Mutating a nanobody against a bacterial tetratricopeptide repeat protein

The target was a tetratricopeptide repeat protein from a Gammaproteobacteria bacterium: MDMLQSLLKLYDEGQDNVLLRFSLGNEYFKRERYDEAEHHLRAALAHDPEYSAAWKILGRTLADAGRPLEAVAVFERGIEVAEGRGDIQAAKEMRVFLKRARKAVEGGGAG

The starting nanobody (VHH) was: DVQLVESGGGLVQPGGSLRLSCAYSGSISNIYELDWYRQAPGKERELVAGILIFKGISADSTNYADSVKGRFTISRDSAKNTVYLQMNSLKPEDTAVYYCNAGSLGRRGIGRYWGQGTQVTVSS

Computed backbone of the complex, before any changes:
């Protein structure tokens, strides 16, 4: 049974909540379908801007899509959110990704 | 749909300052990001600065391209539906058409909307 198809069925039937949108976004991210991932992950954050995992996966989506400057902004905000919630592990993980995204920005900008 | 109108471009000497404005209107309630891009002749359009917008969280998040960090400041006035780019210490390499861009969250996808652009020329 295909996870993405199961999630899309719920979505097409009218469900729209943070968990469904995050799950769709994460599934699209794993499949390297970054435009769809971005859409659903931003919708998850519209439902709950304190959802640390959505910040993390959105930042990774943007970085993997070749948009590291945008990923930096998302990771920076996601770290603030995770720290404000006491989610030390999420903040730590996003700091690793933030460092990589910053390096990619410098490499592209420095030429 | 979101409509964007830039203004404030012009001719300025190196070291000078300009402030660009971008008025946004239309279906603006779902805007999640407002950005400035620029495109110099013969070059690809590049992201210069951006603001992430979040309902329920009071502080916006800003980012800048390395080439403008410390010289340019992005800000917005939500009461006027306007985003600004304050450009200080301008250099000839800042010469470009500057475009305002909005990312908007729709039911079926992300919409990205562009202004017509405003010319900035930095020349001695």
């Amino acid at each position: 049974m295909d996870m993405l198809q199961s999630l899309l069925k719920l979505y097409d039937e009218g469900q729209d909540n943070v968990l469904l949108r995050f799950s769709l976004g994460n599934e699209y991210f794993k499949r390297e379908r970054y435009d769809e991932a971005e859409h659903h992950l931003r919708a998850a954050l519209a439902h709950d801007p304190e959802y640390s995992a959505a910040w993390k996966i959105l930042g990774r989506t943007l970085a993997d899509a070749g948009r590291p400057l945008e990923a930096v902004a998302v990771f920076e905000r996601g770290i603030e959110v995770a720290e404000g919630r006491g989610d030390i592990q999420a903040a730590k993980e996003m700091r690793v990704f933030l460092k990589r995204a910053r390096k990619a920005v410098e490499g592209g900008g420095a030429g | 749909d979101v409509q964007l109108v830039e203004s404030g471009g012009g001719l300025v000497q190196p070291g000078g300052s300009l402030r660009l404005s971008c008025a946004y209107s239309g279906s603006i309630s779902n805007i999640y990001e407002l950005d400035w891009y620029r495109q110099a002749p013969g070059k690809e359009r590049e992201l210069v600065a951006g603001i992430l917008i979040f309902k329920g969280i009071s502080a916006d998040s800003t980012n800048y391209a390395d080439s403008v960090k410390g010289r340019f400041t992005i800000s917005r006035d939500s009461a006027k539906n306007t985003v600004y780019l304050q450009m200080n210490s301008l250099k000839p390499e800042d010469t470009a058409v500057y475009y305002c861009n909005a990312g908007s969250l729709g039911r079926r996808g992300i919409g990205r909307y562009w202004g017509q652009g405003t010319q900035v020329t930095v020349s001695s």

The site was a largely helical surface. Nanobody CDR1 sat against target R42, CDR2 covered target P49, W55, A73, V74 and R77, and CDR3 ran past target A43 and H39 to Y11. All structures and binding outcomes here came from computation, not from measurement. Residues are numbered sequentially along each chain, not by an antibody scheme. Each step mutated the best nanobody so far, the parent sequence, and was compared with it.

In step 1, the predicted effect of E33D+G109S was neutral, and the parent sequence was retained. The shorter aspartate in CDR1 lost the salt bridge to target R42 while staying near the like charge of target E70. Serine in CDR3 preserved the backbone hydrogen bond to target H39. Elsewhere, nanobody R107 lost its salt bridge to target D16 but also moved away from target R21.

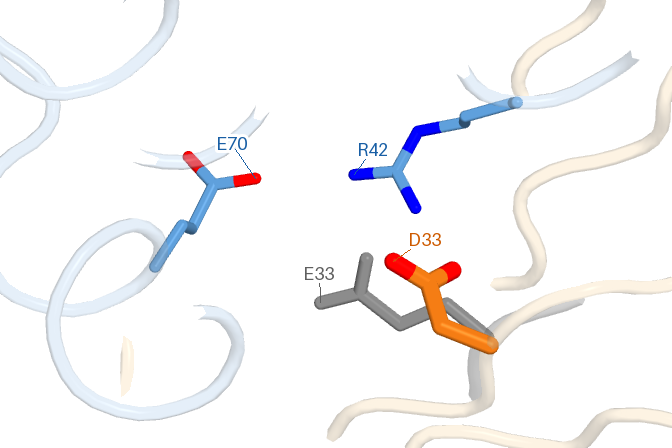
E33D beside target R42 and E70, with the old side chain gray, the new one orange and target residues blue. The close-ups each come from a single predicted structure, whose polar contacts are dashed; a bond that most other predictions lack is treated as absent in the text.

Step 2, R108A+I110V, was computed to be strongly unfavorable. In CDR3, I110 had rested against target H39 and R108 had only grazed it. The variant could not be placed reliably on the target, so lost packing around the histidine was only a possible explanation.

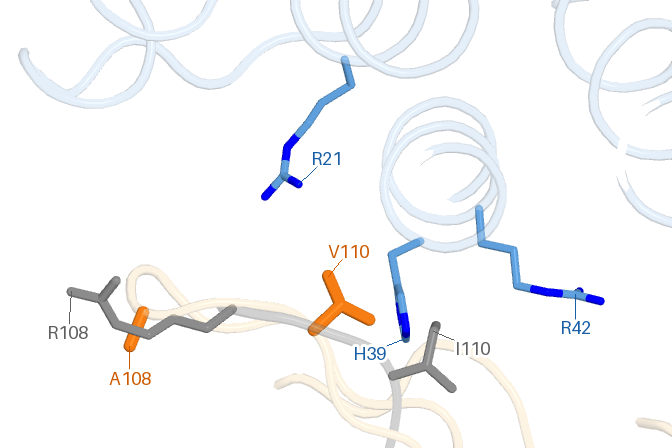
I110V and R108A with target R21, H39 and R42.

With Y32G+L52F, step 3 was expected to give a much weaker binder. Nanobody Y32 had leaned on target R42, and L52 on target A73 and V74. No dependable complex emerged. Removing one side chain and enlarging the other could each have spoiled the fit.

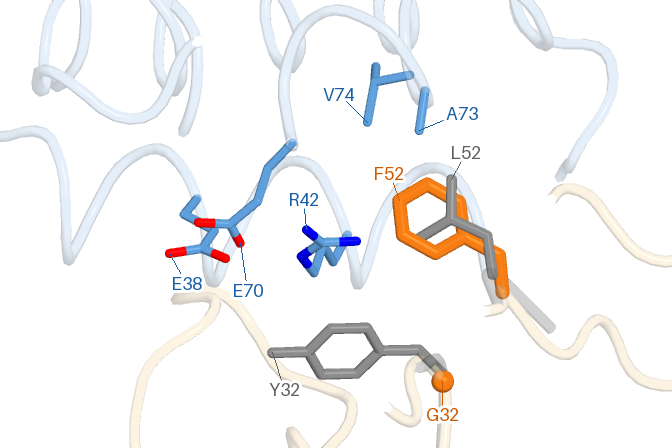
L52F and Y32G overlaid on the parent complex, with target E38, R42, E70, A73 and V74.

The predicted effect of A59V+R108Q in step 4 was strongly negative. A59 in CDR2 had made a backbone hydrogen bond to target R77, while R108 lay at the fringe of target H39. The variant's position was uncertain, and these modest contacts did not explain so large a loss.

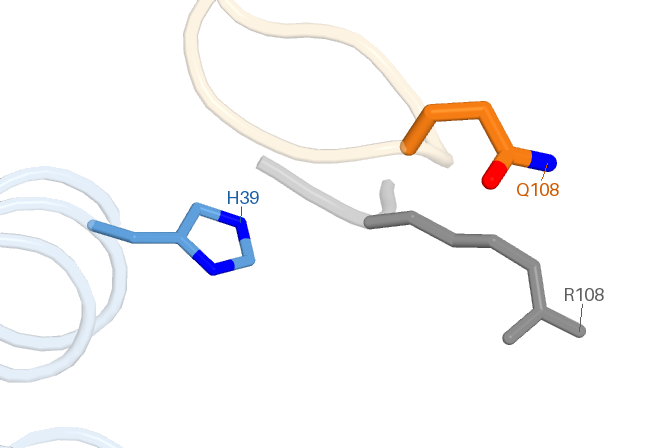
R108Q superimposed on the parent complex beside target H39.

Step 5 introduced Y32F+I110P, which was computed to be highly unfavorable. The original residues had lain against target R42 and H39, respectively, and the variant had no convincing binding mode. Phenylalanine removes only a hydroxyl, whereas proline constrains the backbone and removes its amide hydrogen, so distortion of CDR3 was plausible but unproven.

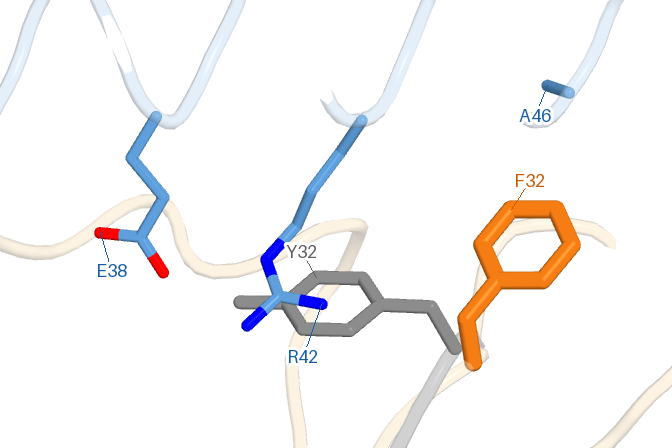
Y32F overlaid on the parent complex, with target E38, R42 and A46.

The F54L+L105P variant of step 6 was expected to be a far weaker binder. F54 in CDR2 had nestled against target W55 and R77, and L105 in CDR3 against target R42 and A43. The new contacts could not be assigned, but hydrophobic packing may have suffered in both loops at once.

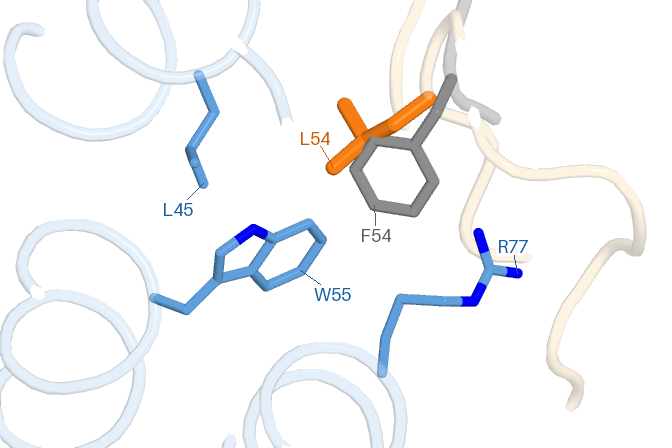
F54L with target L45, W55 and R77.

For step 7, Y32I+R112K, the predicted effect was strongly negative. Nanobody Y32 had covered target R42, and R112 in CDR3 had stood near target R67, a pairing of positive charges that lysine would not remove. Without a reliable model of the complex, neither mutation could be singled out.

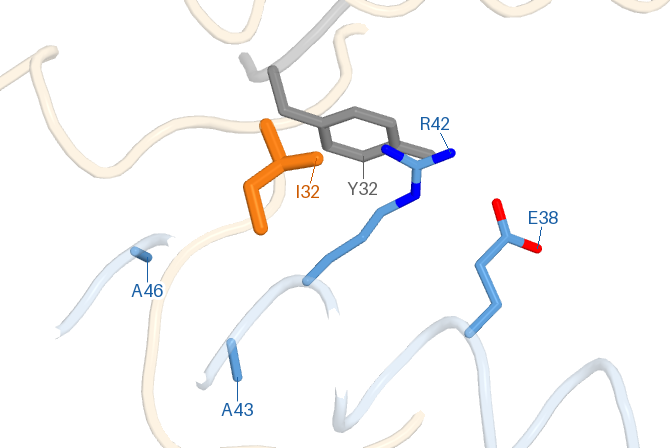
Y32I with target E38, R42, A43 and A46.

Step 8, A59I+R107K, was computed to be unfavorable. Nanobody R107 had packed against target Y11, hydrogen bonded to it and formed a salt bridge with target D16. Lysine kept only the backbone bond to Y11, perhaps because it lacks arginine's broad, flat guanidinium group. Meanwhile, I59 merely brushed target R77, without alanine's backbone hydrogen bond.

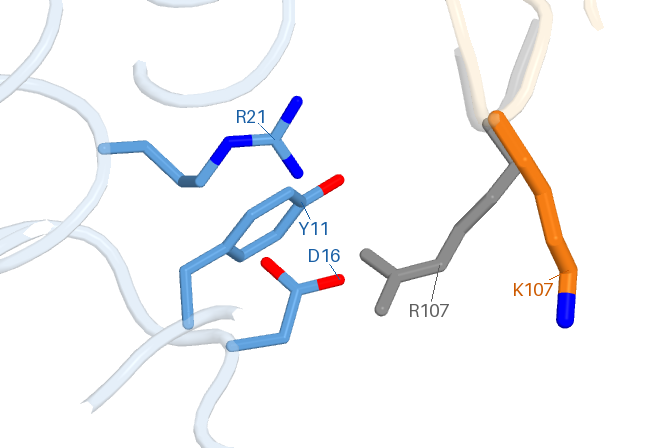
R107K with target Y11, D16 and R21.

In step 9, K55P+A59I was expected to produce a weaker binder. Position 55 in CDR2 stayed peripheral, skimming target P49 and now A46 too, and this time I59 kept the backbone bond to target R77. The contacts offered no clear reason for the decline.

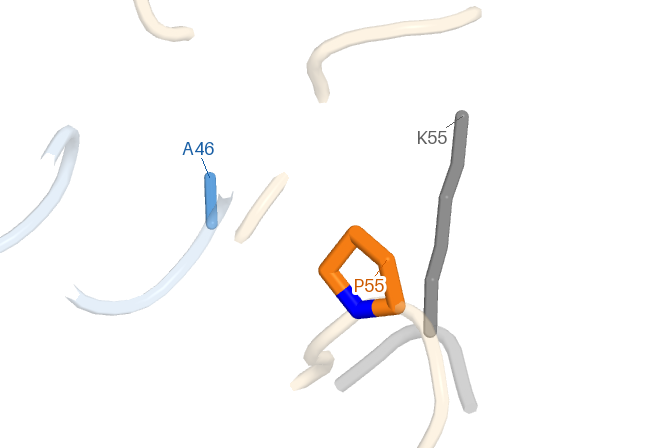
K55P beside target A46.

R107T+R108Y, in step 10, had a large negative predicted effect. It removed both the CDR3 arginine that had engaged target Y11 and D16 and its neighbor near target H39. No trustworthy placement was found, though threonine could neither match arginine's reach nor form its salt bridge.

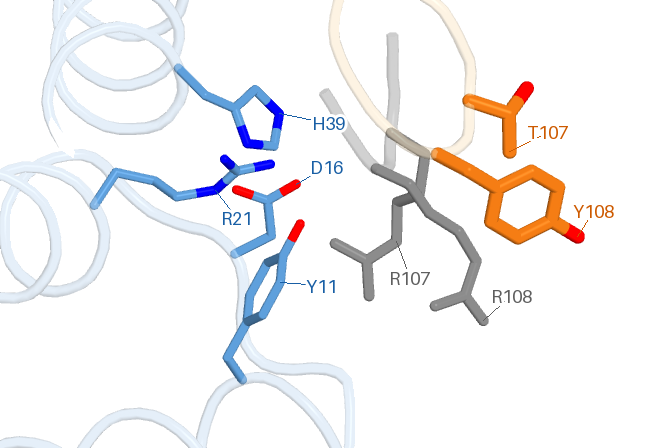
R107T and R108Y overlaid on the parent complex, with target Y11, D16, R21 and H39.

Step 11 paired I57S+G109P and was computed to be very unfavorable, leaving the starting nanobody as the parent sequence. I57 in CDR2 had lain against target P49 and R77, and G109 had bonded through its backbone to target H39. The variant's binding mode was unresolved. Serine may have sacrificed nonpolar contact, and proline may have bent CDR3 away.

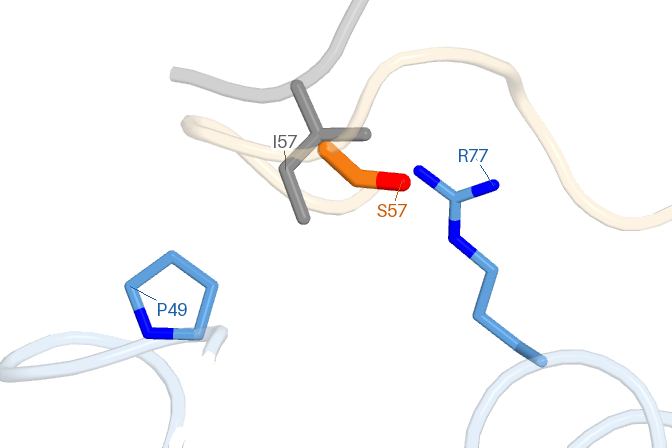
I57S superimposed on the parent complex, with target P49 and R77.

In step 12, Y32F+A59S was expected to give a stronger binder, and it became the parent sequence. F32 still rested on target R42, suggesting that the tyrosine hydroxyl was dispensable and casting more suspicion on the proline in step 5. S59 offered target R77 a side-chain hydrogen bond. Elsewhere, nanobody D66 moved clear of the like-charged target E106, although R107 lost its salt bridge to target D16. The gain could not be divided between the mutations.

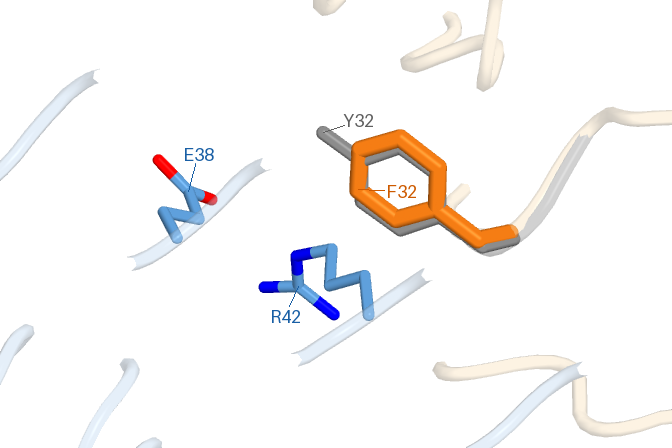
Y32F with target E38 and R42.

Step 13, F32Y+E33Y, had a strongly negative predicted effect. Nanobody F32 had contacted target R42, with E33 near target E70, and the variant found no well-defined position. Since tyrosine at 32 had been tolerated earlier, the bulky, uncharged ring at 33 seemed the likelier problem.

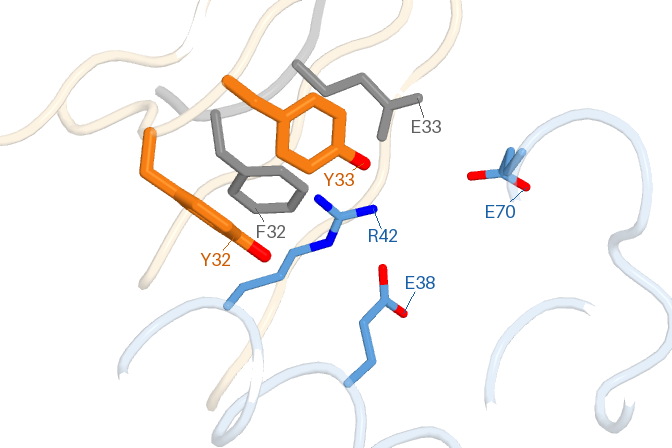
E33Y and F32Y with target E38, R42 and E70.

Step 14 introduced F32I+G109N+G111V, which was computed to be strongly favorable, and all three mutations were carried forward. I32 kept the packing against target R42 and added a backbone hydrogen bond to it, as did nanobody I53. N109 preserved the backbone bond to target H39, while V111 made no consistent target contact.

The gain came even though nanobody L52 loosened from target A73 and V74, and the nanobody acids E33 and D35 approached target E38 and E70. A better seat for R42 could have been responsible, as could a stiffer CDR3 after the loss of two glycines. Isoleucine at 32 had fared poorly in step 7, so the accompanying sequence evidently mattered.

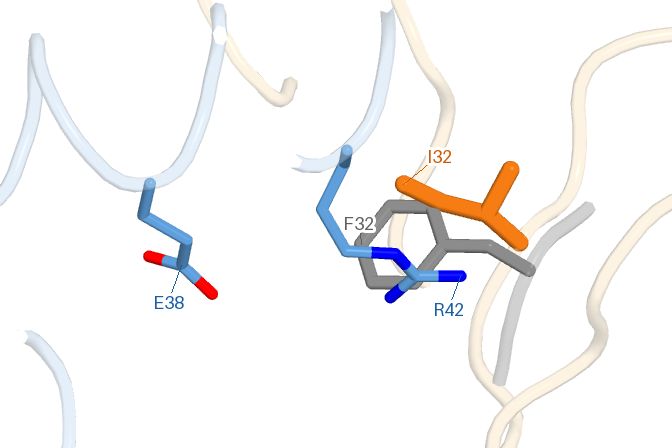
F32I with target E38 and R42.

Against this new parent sequence, F54L+S59D in step 15 was expected to be a much weaker binder. Nanobody F54 had fitted among target R42, L45 and W55, and S59 had hydrogen bonded to target R77. Although aspartate might seem a natural partner for that arginine, no credible complex resulted. As in step 6, losing the aromatic ring was a suspect but was not tested alone.

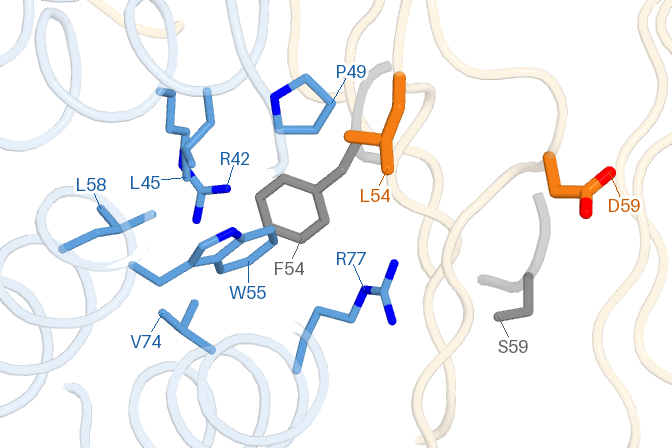
F54L and S59D with target R42, L45, P49, W55, L58, V74 and R77.

The predicted effect of step 16, I32L+F54G+S59H, was strongly negative. It altered the residue holding target R42, deleted the ring against target L45 and W55, and put a larger side chain beside target R77. The variant could not be positioned with confidence, and any of these changes might have contributed.

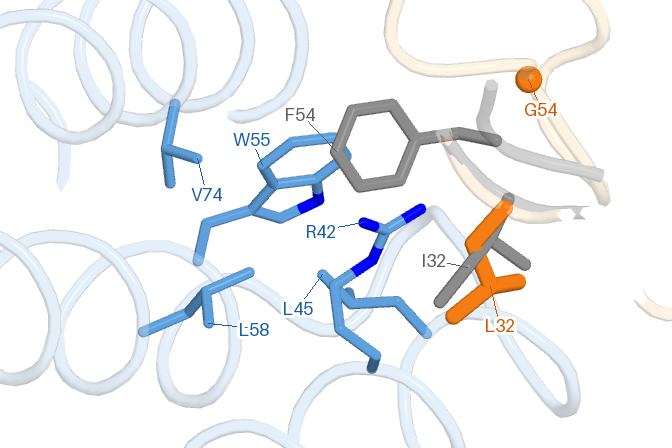
F54G and I32L overlaid on the parent complex, with target R42, L45, W55, L58 and V74.

Step 17, N109F+I110A, was computed to be highly unfavorable. Nanobody N109 had bonded to target H39, and I110 had pressed against target E38 and H39. The nanobody now shifted, leaving F109 grazing target F22 and N26 and A110 against target M3, while I32 lost its backbone bond to target R42. This suggested that the CDR3 segment helped set the orientation of the whole binder.

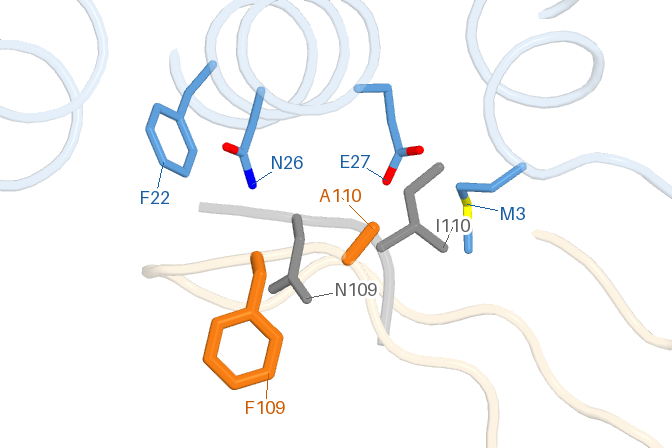
I110A and N109F with target M3, F22, N26 and E27, the parent nanobody overlaid on the variant's position.

In step 18, I32T+L52Y was expected to yield a far weaker binder. Y52 made closer contacts than the leucine had, lying against target R42, E70 and A73 and hydrogen bonding to E70. However, T32 scarcely reached R42, and the backbone bonds to it from nanobody positions 32 and 53 both vanished. The added contacts apparently could not make up for that loss.

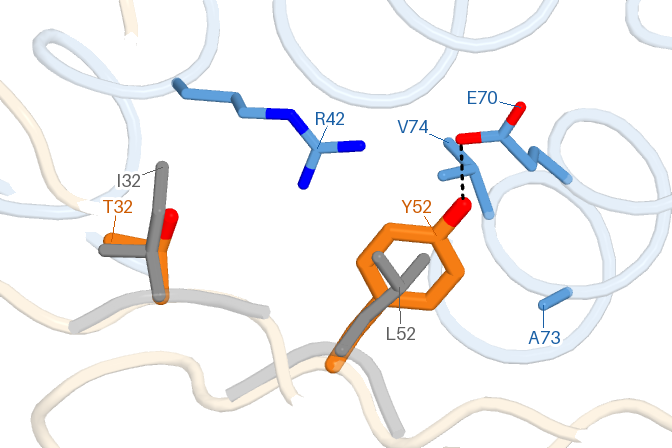
L52Y and I32T with target R42, E70, A73 and V74.

For E33D+S59A in step 19, the predicted effect was positive, and the variant became the parent sequence. Nanobody E33 had sat near target E38 and E70. The shorter D33 remained near E38 but escaped E70 and formed a salt bridge with target R42. A59 gave up serine's side-chain bond to target R77 and kept the backbone one. Better charge pairing was a plausible cause, but E33D had lost that same salt bridge in step 1, so its value probably depended on the surrounding loops.

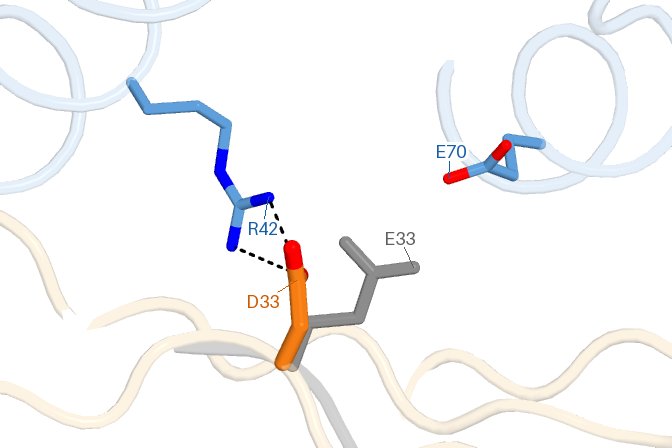
E33D with target R42 and E70.

The best design overall was: DVQLVESGGGLVQPGGSLRLSCAYSGSISNIIDLDWYRQAPGKERELVAGILIFKGISADSTNYADSVKGRFTISRDSAKNTVYLQMNSLKPEDTAVYYCNAGSLGRRNIVRYWGQGTQVTVSS

It differed from the start by Y32I+E33D+G109N+G111V and was expected to be a much stronger binder, with a confidently modelled interface. Its unchanged R108 and R112 now formed salt bridges with target D12 and E38, respectively.

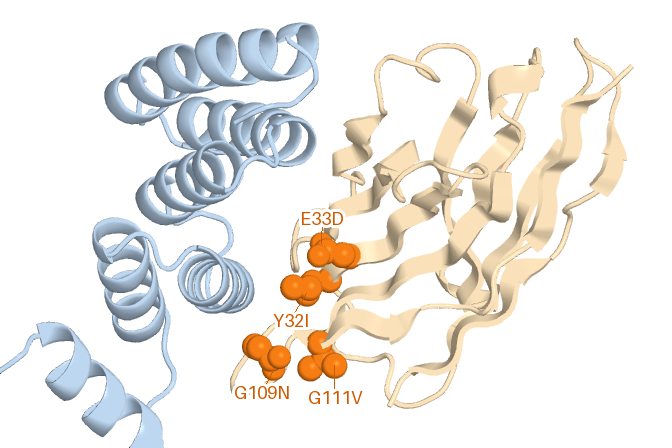
The whole final complex, with the target pale blue, the nanobody pale orange and side chains that differ from the start as orange spheres.

Taken together, the predictions favored a binder that closely surrounded target R42, with isoleucine packing at position 32, a short acid at 33, and backbone hydrogen bonds from 32 and 53. In CDR2 they favored keeping aromatic F54 against target L45 and W55, hydrophobic I57 against target P49 and W55, and a small alanine or serine at 59 beside target R77. In CDR3 they favored L105 against target A43, R107 against target Y11, arginines at 108 and 112 near target acids, and I110 beside a backbone able to hydrogen bond to target H39.

Because mutations always came in groups, the warnings were less certain for any single position. The predictions argued against prolines in the binding loops, shrinking the side chains at 54, 57 or 110, placing glycine or threonine at 32, and adding bulk at 33, 52 or 59. New contacts did not pay when they came at the expense of the hydrogen bonds around target R42 and H39.